# Side-chain replacements in a nanobody directed at FK506-binding protein

The ligand pocket of FK506-binding protein poses a mixed chemical problem: aromatic and aliphatic side chains line the hollow, while charged and polar groups surround it. A binder must bury the nonpolar surface and also compensate any polar group that it cuts off from water.

Target sequence: MGGLIIEDLQEGFGKEAVKGKEITVHYTGWLENGTKFDSSLDRRQPLTITLGVGQVIKGWDEGFGGMKEGGKRKLTIPSEMGYGAHGAGGVIPPHATLIFEVELLKVYE

Starting nanobody: EVQLVESGGGLVQTGDSLRLSCAASGSDFDKMILAWFRQAPGKQRELVARVEGYVLHIYADFAKVRFTISRDTAKQTVYLQMSSLRPEDTAVYYCAVELDGREYWGQGTQVTVSS

Structure prediction before any mutation:
Amino acid sequence: MGGLIIEDLQEGFGKEAVKGKEITVHYTGWLENGTKFDSSLDRRQPLTITLGVGQVIKGWDEGFGGMKEGGKRKLTIPSEMGYGAHGAGGVIPPHATLIFEVELLKVYE
Amino acid sequence: EVQLVESGGGLVQTGDSLRLSCAASGSDFDKMILAWFRQAPGKQRELVARVEGYVLHIYADFAKVRFTISRDTAKQTVYLQMSSLRPEDTAVYYCAVELDGREYWGQGTQVTVSS
Repeated sequence: MGGLIIEDLQEGFGKEAVKGKEITVHYTGWLENGTKFDSSLDRRQPLTITLGVGQVIKGWDEGFGGMKEGGKRKLTIPSEMGYGAHGAGGVIPPHATLIFEVELLKVYE
Repeated sequence: EVQLVESGGGLVQTGDSLRLSCAASGSDFDKMILAWFRQAPGKQRELVARVEGYVLHIYADFAKVRFTISRDTAKQTVYLQMSSLRPEDTAVYYCAVELDGREYWGQGTQVTVSS
């Protein structure tokens, strides 16, 4: 399960995201060709998840670890840690590499 | 304005599978938070599954193994695939959508699982 690329764009200073904690994030996701397929900013509503429990794709469950509130990351997620050979929703094609920019807004206890 | 039309309910037997569909009319399907709820006789309405964007899928404990929520953006449709159905899954299943802070509900589709 290799190929996840994590780039810290901005260091955070608050609480740290660890598996089992609830976190709130903003994100935007693109295909490699630059097509945006998803964004919490477009909905004007941040996303709240429990990290590390399979609520989200594997590249997210592994890509947020160690991130602190206020931090920003770029995640490049190979398809085997995303939506695999099947893609999703008619929008994410089979075998797609996904690019996300994510911002960690809040870590809950 | 969002209108929701559920289909796919019916009478099935224990162990069967069933797929529910919910067609959403209107614009902005990509911004919708999509969910299925159910209400059994004498019980409160409860979440079955919820999807936000393409990344977040939340399931009630009873649904985690046996049910899958998915979406098809071209058809503006959300699905609930149910497998290994049990009599306690008997309920009216409701499609629900949140868009711009507003909730929209379908009229529900009955699923009845006989022993």

All structures and binding outcomes here are computational estimates, and none has been measured. Numbering is sequential along each chain and follows no antibody scheme.

At the start, the binder's CDR2 loop occupies the pocket, and its framework residue Thr73 meets target Gly89 and Val91. Each round makes replacements in the binder and is compared with the baseline, the best design so far. Replacements carry forward only where stated.

## 1. Lys31Leu, Glu52Val, Gly53Phe and Asp100Tyr

Lys31Leu, Glu52Val, Gly53Phe and Asp100Tyr together come out far behind in the prediction, which yields no reliable complex. In the baseline, binder Glu52 rests against target Leu47, and binder Gly53 grazes target Tyr27, Asp38 and Arg43. A phenyl ring may not fit where glycine sits, but the four effects cannot be separated.

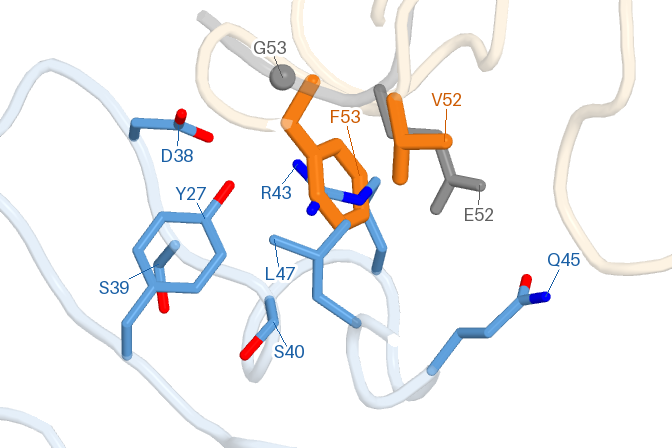
Gly53Phe and Glu52Val are laid onto the baseline pose, with old side chains gray, new ones orange, and target residues including Tyr27, Asp38, Arg43 and Leu47 blue. Throughout, dashed lines are the polar contacts of just the one model drawn; some don't hold up in repeat predictions, and the text doesn't count them.

## 2. Asp30Asn and Leu56Gly

The calculation strongly disfavors Asp30Asn with Leu56Gly and cannot place the variant with confidence. Binder Asp30 only brushes target Arg43, whereas binder Leu56 covers target Leu47, Ile49, Gln55 and Val56. Glycine removes that cover and loosens the backbone, making it the likelier cause.

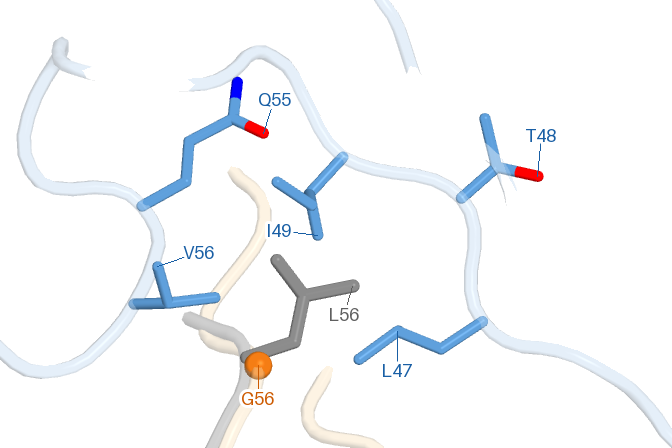
Leu56Gly is shown beside target Leu47, Ile49, Gln55 and Val56.

## 3. Tyr54Phe, Val55Ile, Leu56His and Asp100Tyr

The variant with Tyr54Phe, Val55Ile, Leu56His and Asp100Tyr is predicted to bind better and becomes the baseline. Binder Phe54 retains the tyrosine's contacts, including backbone hydrogen bonds to target Asp38 and Tyr83. Binder Ile55 keeps valine's contacts with target Tyr27, Trp60 and Phe100 and, being one carbon larger, also reaches target Val56 and Ile57. Binder His56 covers the same patch as leucine while adding a hydrogen bond to target Gln55.

In CDR3, Tyr100 lies against target Arg43 and Arg44, where aspartate has no lasting contact; aromatic rings often pair well with arginine. Elsewhere, binder Lys31 settles against target Asp42, binder Glu52 forms a salt bridge with target Arg43, and binder Thr73 adds a hydrogen bond to target Gly89. No single replacement can take the credit.

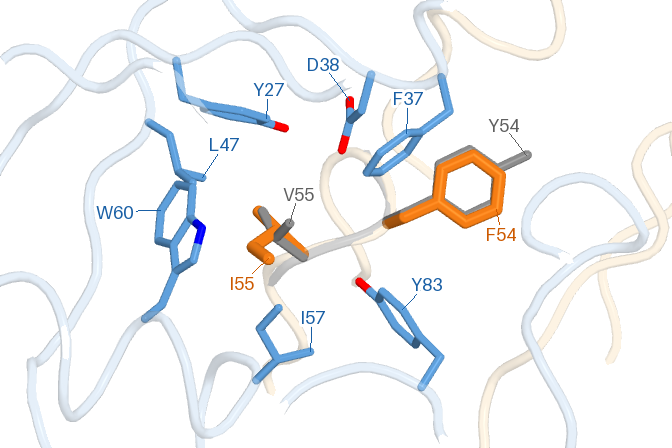
Tyr54Phe and Val55Ile appear among target Tyr27, Phe37, Asp38, Ile57, Trp60 and Tyr83.

## 4. His57Phe

His57Phe is superior by the score and is carried forward. Both versions of this CDR2 residue form a main-chain hydrogen bond with the backbone of target Gln55, so the contacts do not explain the gain.

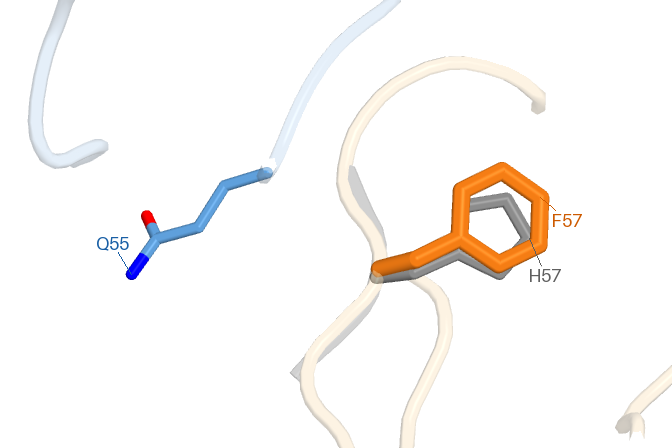
His57Phe is shown next to target Gln55.

## 5. Gly53Tyr and Ile55Leu

Gly53Tyr with Ile55Leu is expected to hurt greatly, and no dependable pose emerges. Tyrosine may crowd target Tyr27, Asp38 and Arg43, while leucine shifts the branch point of the side chain that fills the pocket. Either could unseat CDR2.

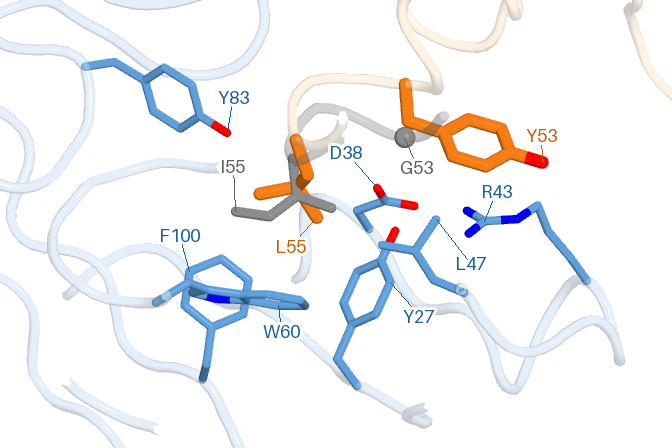
Ile55Leu and Gly53Tyr are drawn with target Tyr27, Asp38, Arg43, Trp60 and Phe100.

## 6. Asp30Ser, Ile55Val, His56Phe and Tyr100Asp

Combining Asp30Ser, Ile55Val, His56Phe and Tyr100Asp gives a design far inferior by the score. Binder Val55 falls short of target Val56 and Ile57, binder Phe56 lacks the hydrogen bond to target Gln55, and binder Asp100 leaves the target's arginines. Binder Lys31, Glu52 and Ile58 also lose interactions, while position 30 stays unengaged. The penalty may reflect several of these losses.

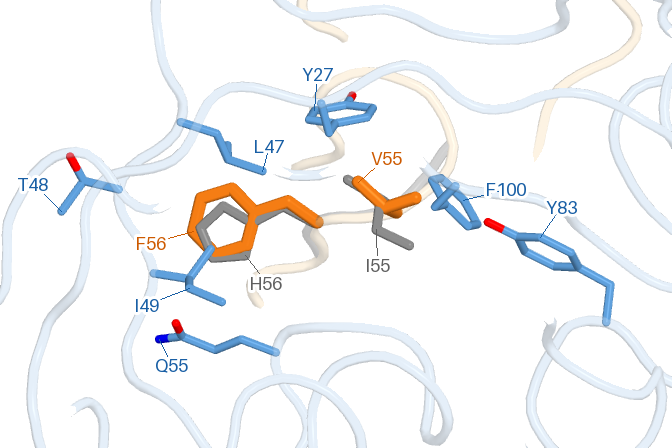
Ile55Val and His56Phe appear with target Tyr27, Leu47, Ile49, Gln55 and Phe100.

## 7. Glu52Tyr

Glu52Tyr is predicted to bind far worse. The tyrosine gains contacts with target Tyr27 and Ser40 and a hydrogen bond to the backbone of target Gln45. However, the salt bridge to target Arg43 disappears, and binder Phe54 parts from target Phe37. The lost charge or a loop displaced by the ring may outweigh the added contacts.

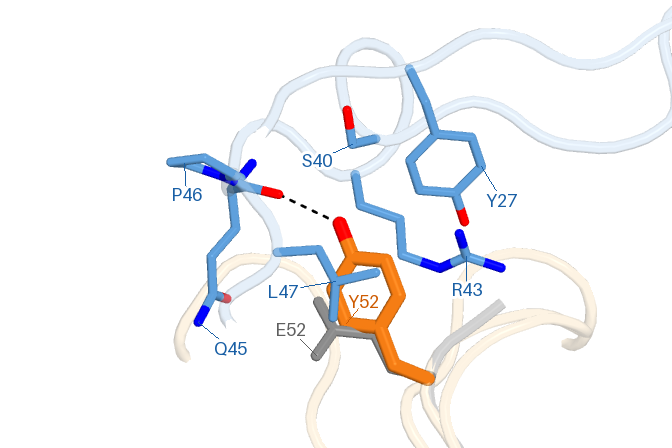
Glu52Tyr is shown among target Tyr27, Ser40, Arg43, Gln45 and Leu47.

## 8. His56Leu and Tyr100Asp

The reversions His56Leu and Tyr100Asp are strongly disfavored by the calculation. Binder Leu56 loses the hydrogen bond to target Gln55 and the contact with target Val56. Binder Asp100 disengages from target Arg43 and Arg44 despite its complementary charge, and the salt bridge from binder Glu52 also breaks. At least one of the two replaced residues therefore appears important.

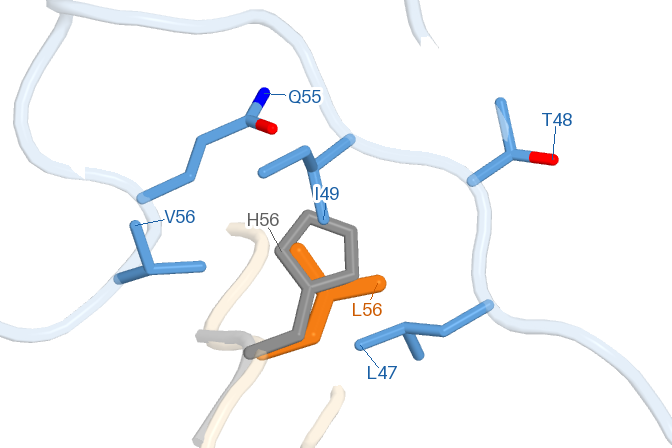
His56Leu is drawn against target Leu47, Ile49, Gln55 and Val56.

## 9. Ile33Leu and Phe57Tyr

Ile33Leu with Phe57Tyr comes out behind in the prediction. In CDR1, Leu33 still skims target Arg43 but no longer Gln45, and binder Tyr57 keeps the backbone bond to target Gln55. These small differences leave the decline unexplained.

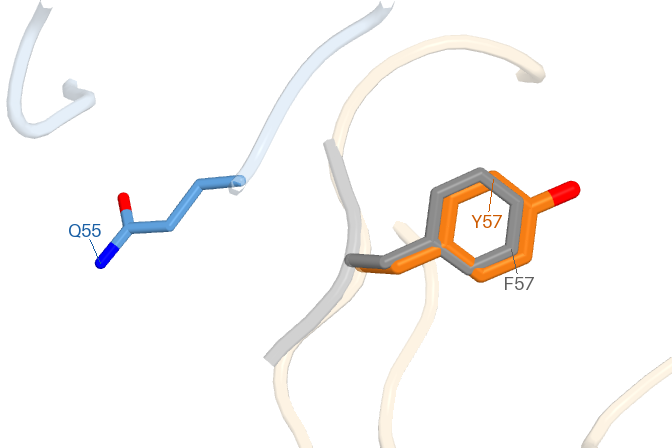
Phe57Tyr appears beside target Gln55.

## 10. Ile55Met and Phe57His

With Ile55Met and Phe57His, predicted binding is much worse and the binding geometry is unresolved. Histidine undoes the gain of round 4, and flexible methionine may fit the hollow around target Trp60 less well than compact isoleucine. Their shares of the loss are unknown.

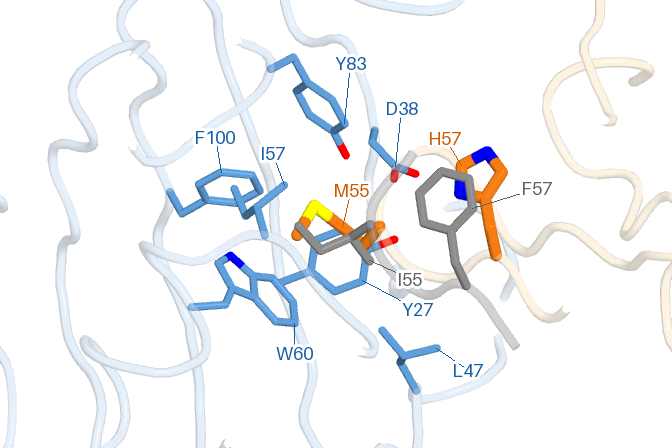
Ile55Met and Phe57His are shown with target Tyr27, Ile57, Trp60 and Phe100.

## 11. Gly53Gln, His56Ile, Phe57Asp and Ile58Tyr

Gly53Gln, His56Ile, Phe57Asp and Ile58Tyr are jointly far inferior by the score, with no trustworthy pose. In the baseline, binder residues 56 to 58 all engage target Gln55. Changing that whole stretch while adding a side chain at position 53 plausibly disrupts the fit of CDR2.

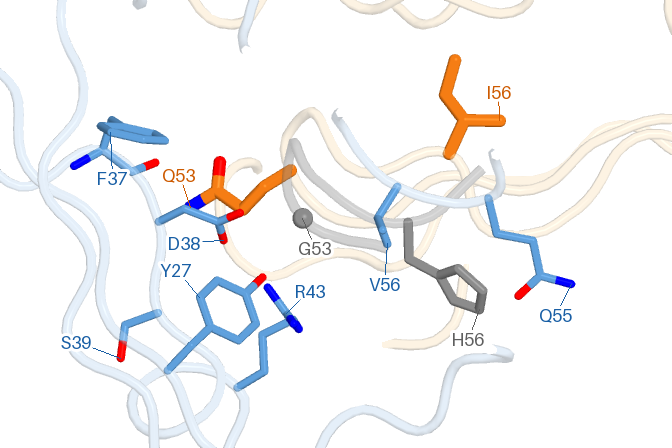
His56Ile and Gly53Gln are laid onto the baseline pose near target Tyr27, Asp38, Gln55 and Val56.

## 12. Gly53Glu and Ile55Ala

Gly53Glu plus Ile55Ala is expected to hurt severely, and the complex cannot be modelled reliably. Glutamate would bring bulk and negative charge close to target Asp38, while alanine would leave much of the pocket empty. Both are plausible causes.

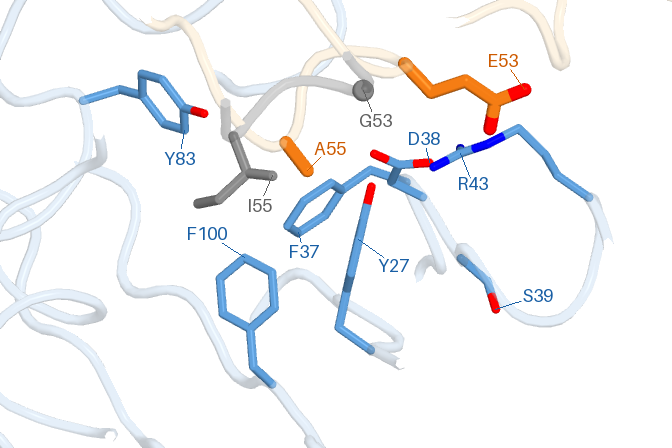
Ile55Ala and Gly53Glu appear among target Tyr27, Asp38, Arg43 and Phe100.

## 13. Lys31Arg, Glu52Asp, Ile55Val and Arg102Lys

Lys31Arg, Glu52Asp, Ile55Val and Arg102Lys fall far behind in the prediction, although each is conservative. Binder Arg31 still meets target Asp42 but approaches the like charge of target Arg44, and binder Val55 again loses target Val56 and Ile57. Binder Asp52 keeps the salt bridge, and position 102 stays off the interface. Repulsion and poorer pocket filling are reasonable suspects.

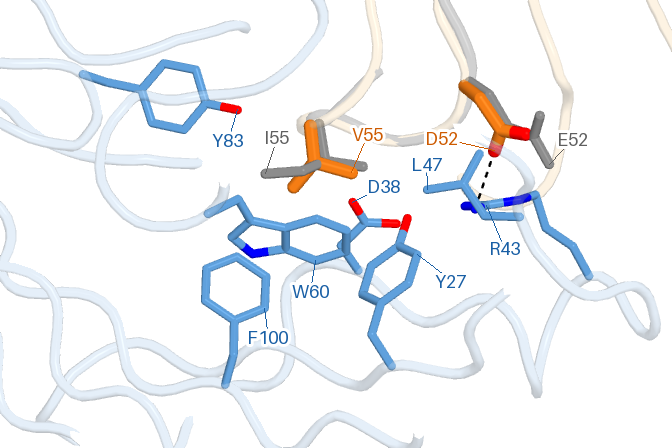
Ile55Val and Glu52Asp are drawn with target Tyr27, Arg43, Leu47 and Trp60.

## 14. Ile58Phe

The calculation disfavors Ile58Phe. The isoleucine in CDR2 leans on target Gln55, whereas phenylalanine finds no stable partner, suggesting that the rigid ring cannot take up the same position.

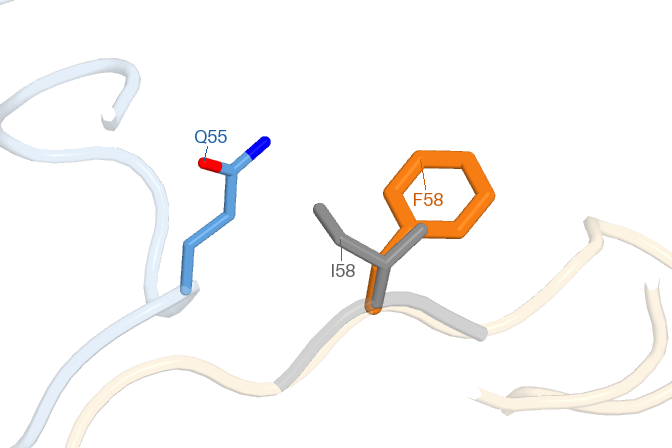
Ile58Phe is shown near target Gln55.

## 15. Phe54Tyr

Phe54Tyr is predicted to bind worse. Both residues contact target Phe37, Asp38, Ala88, Val91 and Ile92 and make the same backbone hydrogen bonds. The contacts offer no explanation, though burying a hydroxyl in these largely nonpolar surroundings may carry a cost.

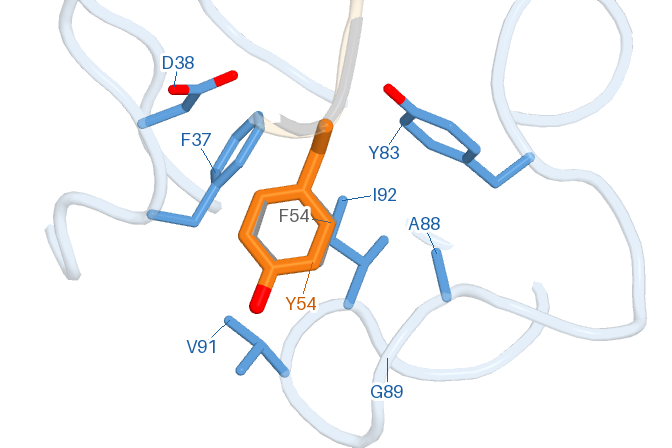
Phe54Tyr appears among target Phe37, Asp38, Tyr83, Ala88, Val91 and Ile92.

## 16. Ile33Asn and Arg102Lys

Ile33Asn with Arg102Lys comes out ahead in the prediction, and both enter the baseline. Binder Asn33 turns a glancing contact with target Arg43 into a hydrogen bond, a natural pairing of amide and guanidinium. Binder Lys102 makes no steady contact, so asparagine is the likelier contributor, though it is not tested alone. The gain comes even as binder Glu52 loses its salt bridge and binder Phe54 loses target Ala88 and Ile92.

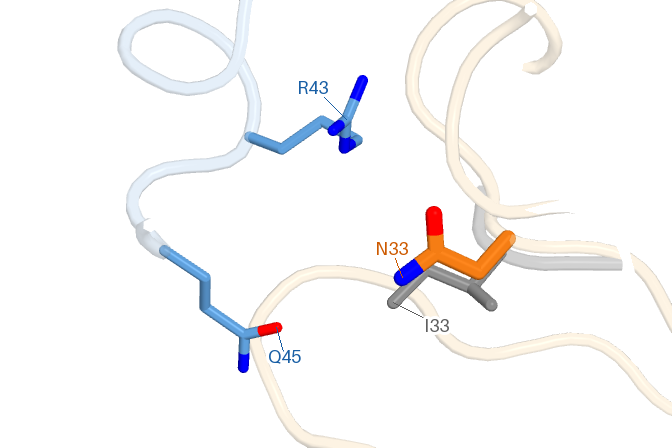
Ile33Asn is drawn beside target Arg43 and Gln45.

## 17. His56Trp

By the score, His56Trp is far inferior. Tryptophan touches the same target residues and keeps a hydrogen bond to target Gln55, while binder Phe54 and Ile58 gain contacts. Nothing in these contacts accounts for the drop; the larger ring may strain the fit.

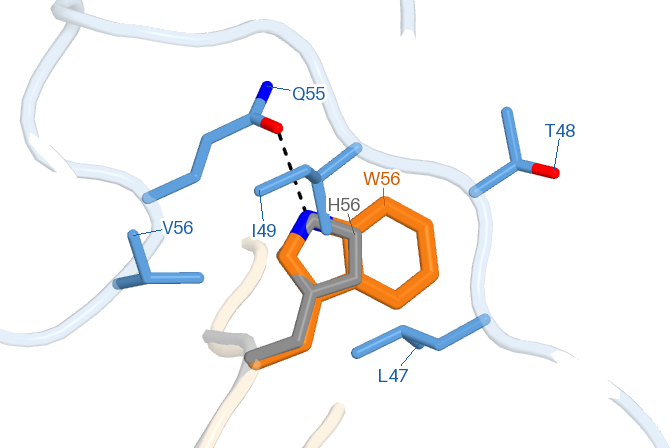
His56Trp is shown against target Leu47, Ile49, Gln55 and Val56.

## 18. Asp30Asn and Lys31Glu

Asp30Asn with Lys31Glu is about level with the baseline in the prediction and is not retained. Binder Asn30 stays unengaged. Binder Glu31 sits near the like charge of target Asp42 but also contacts target Arg43, and binder Glu98 gains a hydrogen bond to target Gln45. These effects may cancel.

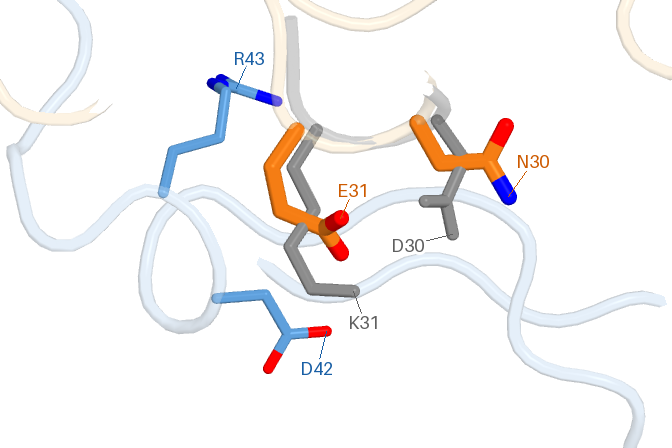
Lys31Glu and Asp30Asn appear with target Asp42 and Arg43.

## 19. Phe54Gly, Ile55Val, His56Met and Tyr100Asp

Phe54Gly, Ile55Val, His56Met and Tyr100Asp are heavily disfavored by the calculation, which finds no convincing pose. They remove the rings facing target Val91 and Arg44, shorten the pocket residue, and give up the imidazole bonded to target Gln55. The loss is probably cumulative.

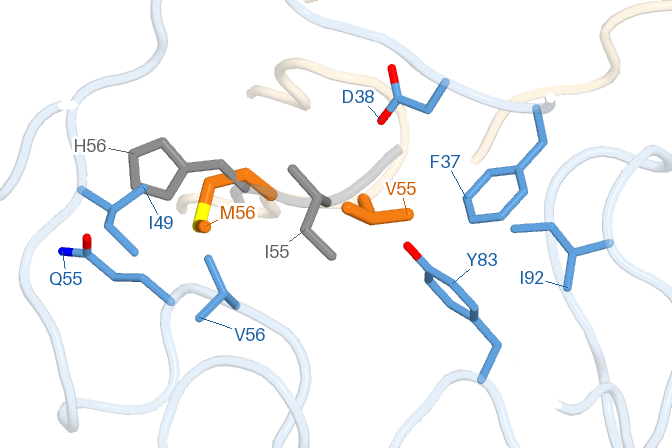
Ile55Val and His56Met are laid onto the baseline pose near target Phe37, Ile49, Gln55, Val56 and Tyr83.

## The resulting design

The best design is that of round 16, which is predicted to bind far better than the start. It carries Ile33Asn, Tyr54Phe, Val55Ile, Leu56His, His57Phe, Asp100Tyr and Arg102Lys.

Final sequence: EVQLVESGGGLVQTGDSLRLSCAASGSDFDKMNLAWFRQAPGKQRELVARVEGFIHFIYADFAKVRFTISRDTAKQTVYLQMSSLRPEDTAVYYCAVELYGKEYWGQGTQVTVSS

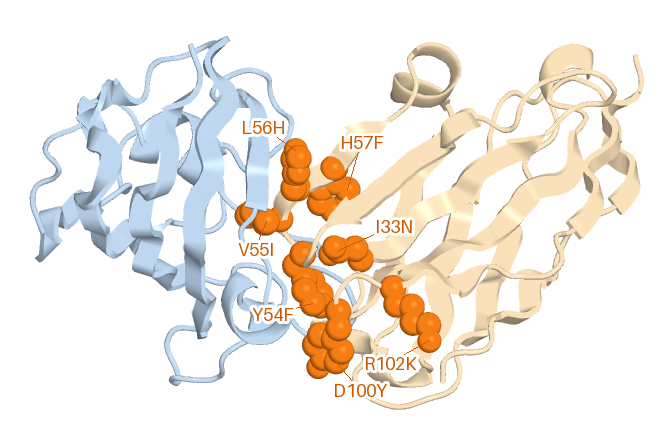
The whole final complex shows the target in pale blue and the binder in pale orange, with side chains that differ from the start as orange spheres.

## What this target wants from a binder

The predictions favor an interface built on binder positions 54 to 57, held by backbone hydrogen bonds to target Asp38, Tyr83 and Gln55 and supported by framework Thr73. They prefer phenylalanine over tyrosine at 54, isoleucine at 55 to fill the aromatic pocket, and histidine at 56 to combine moderate size with a hydrogen bond. Phenylalanine at 57 and isoleucine at 58 complete the stretch. Along the target's Arg43 and Arg44, the favored designs offer an aromatic ring at binder position 100 and a small amide at 33, though neither is tested alone.

The calculations disfavor larger rings at binder positions 52, 56 and 58, even where contacts are added. Every variant that replaces binder Gly53, departs from Ile55 or restores Asp100 also falls far behind, always alongside other replacements. The predictions thus favor keeping glycine at 53 and matching side-chain size closely in the pocket, with polar groups placed where the rim offers a partner.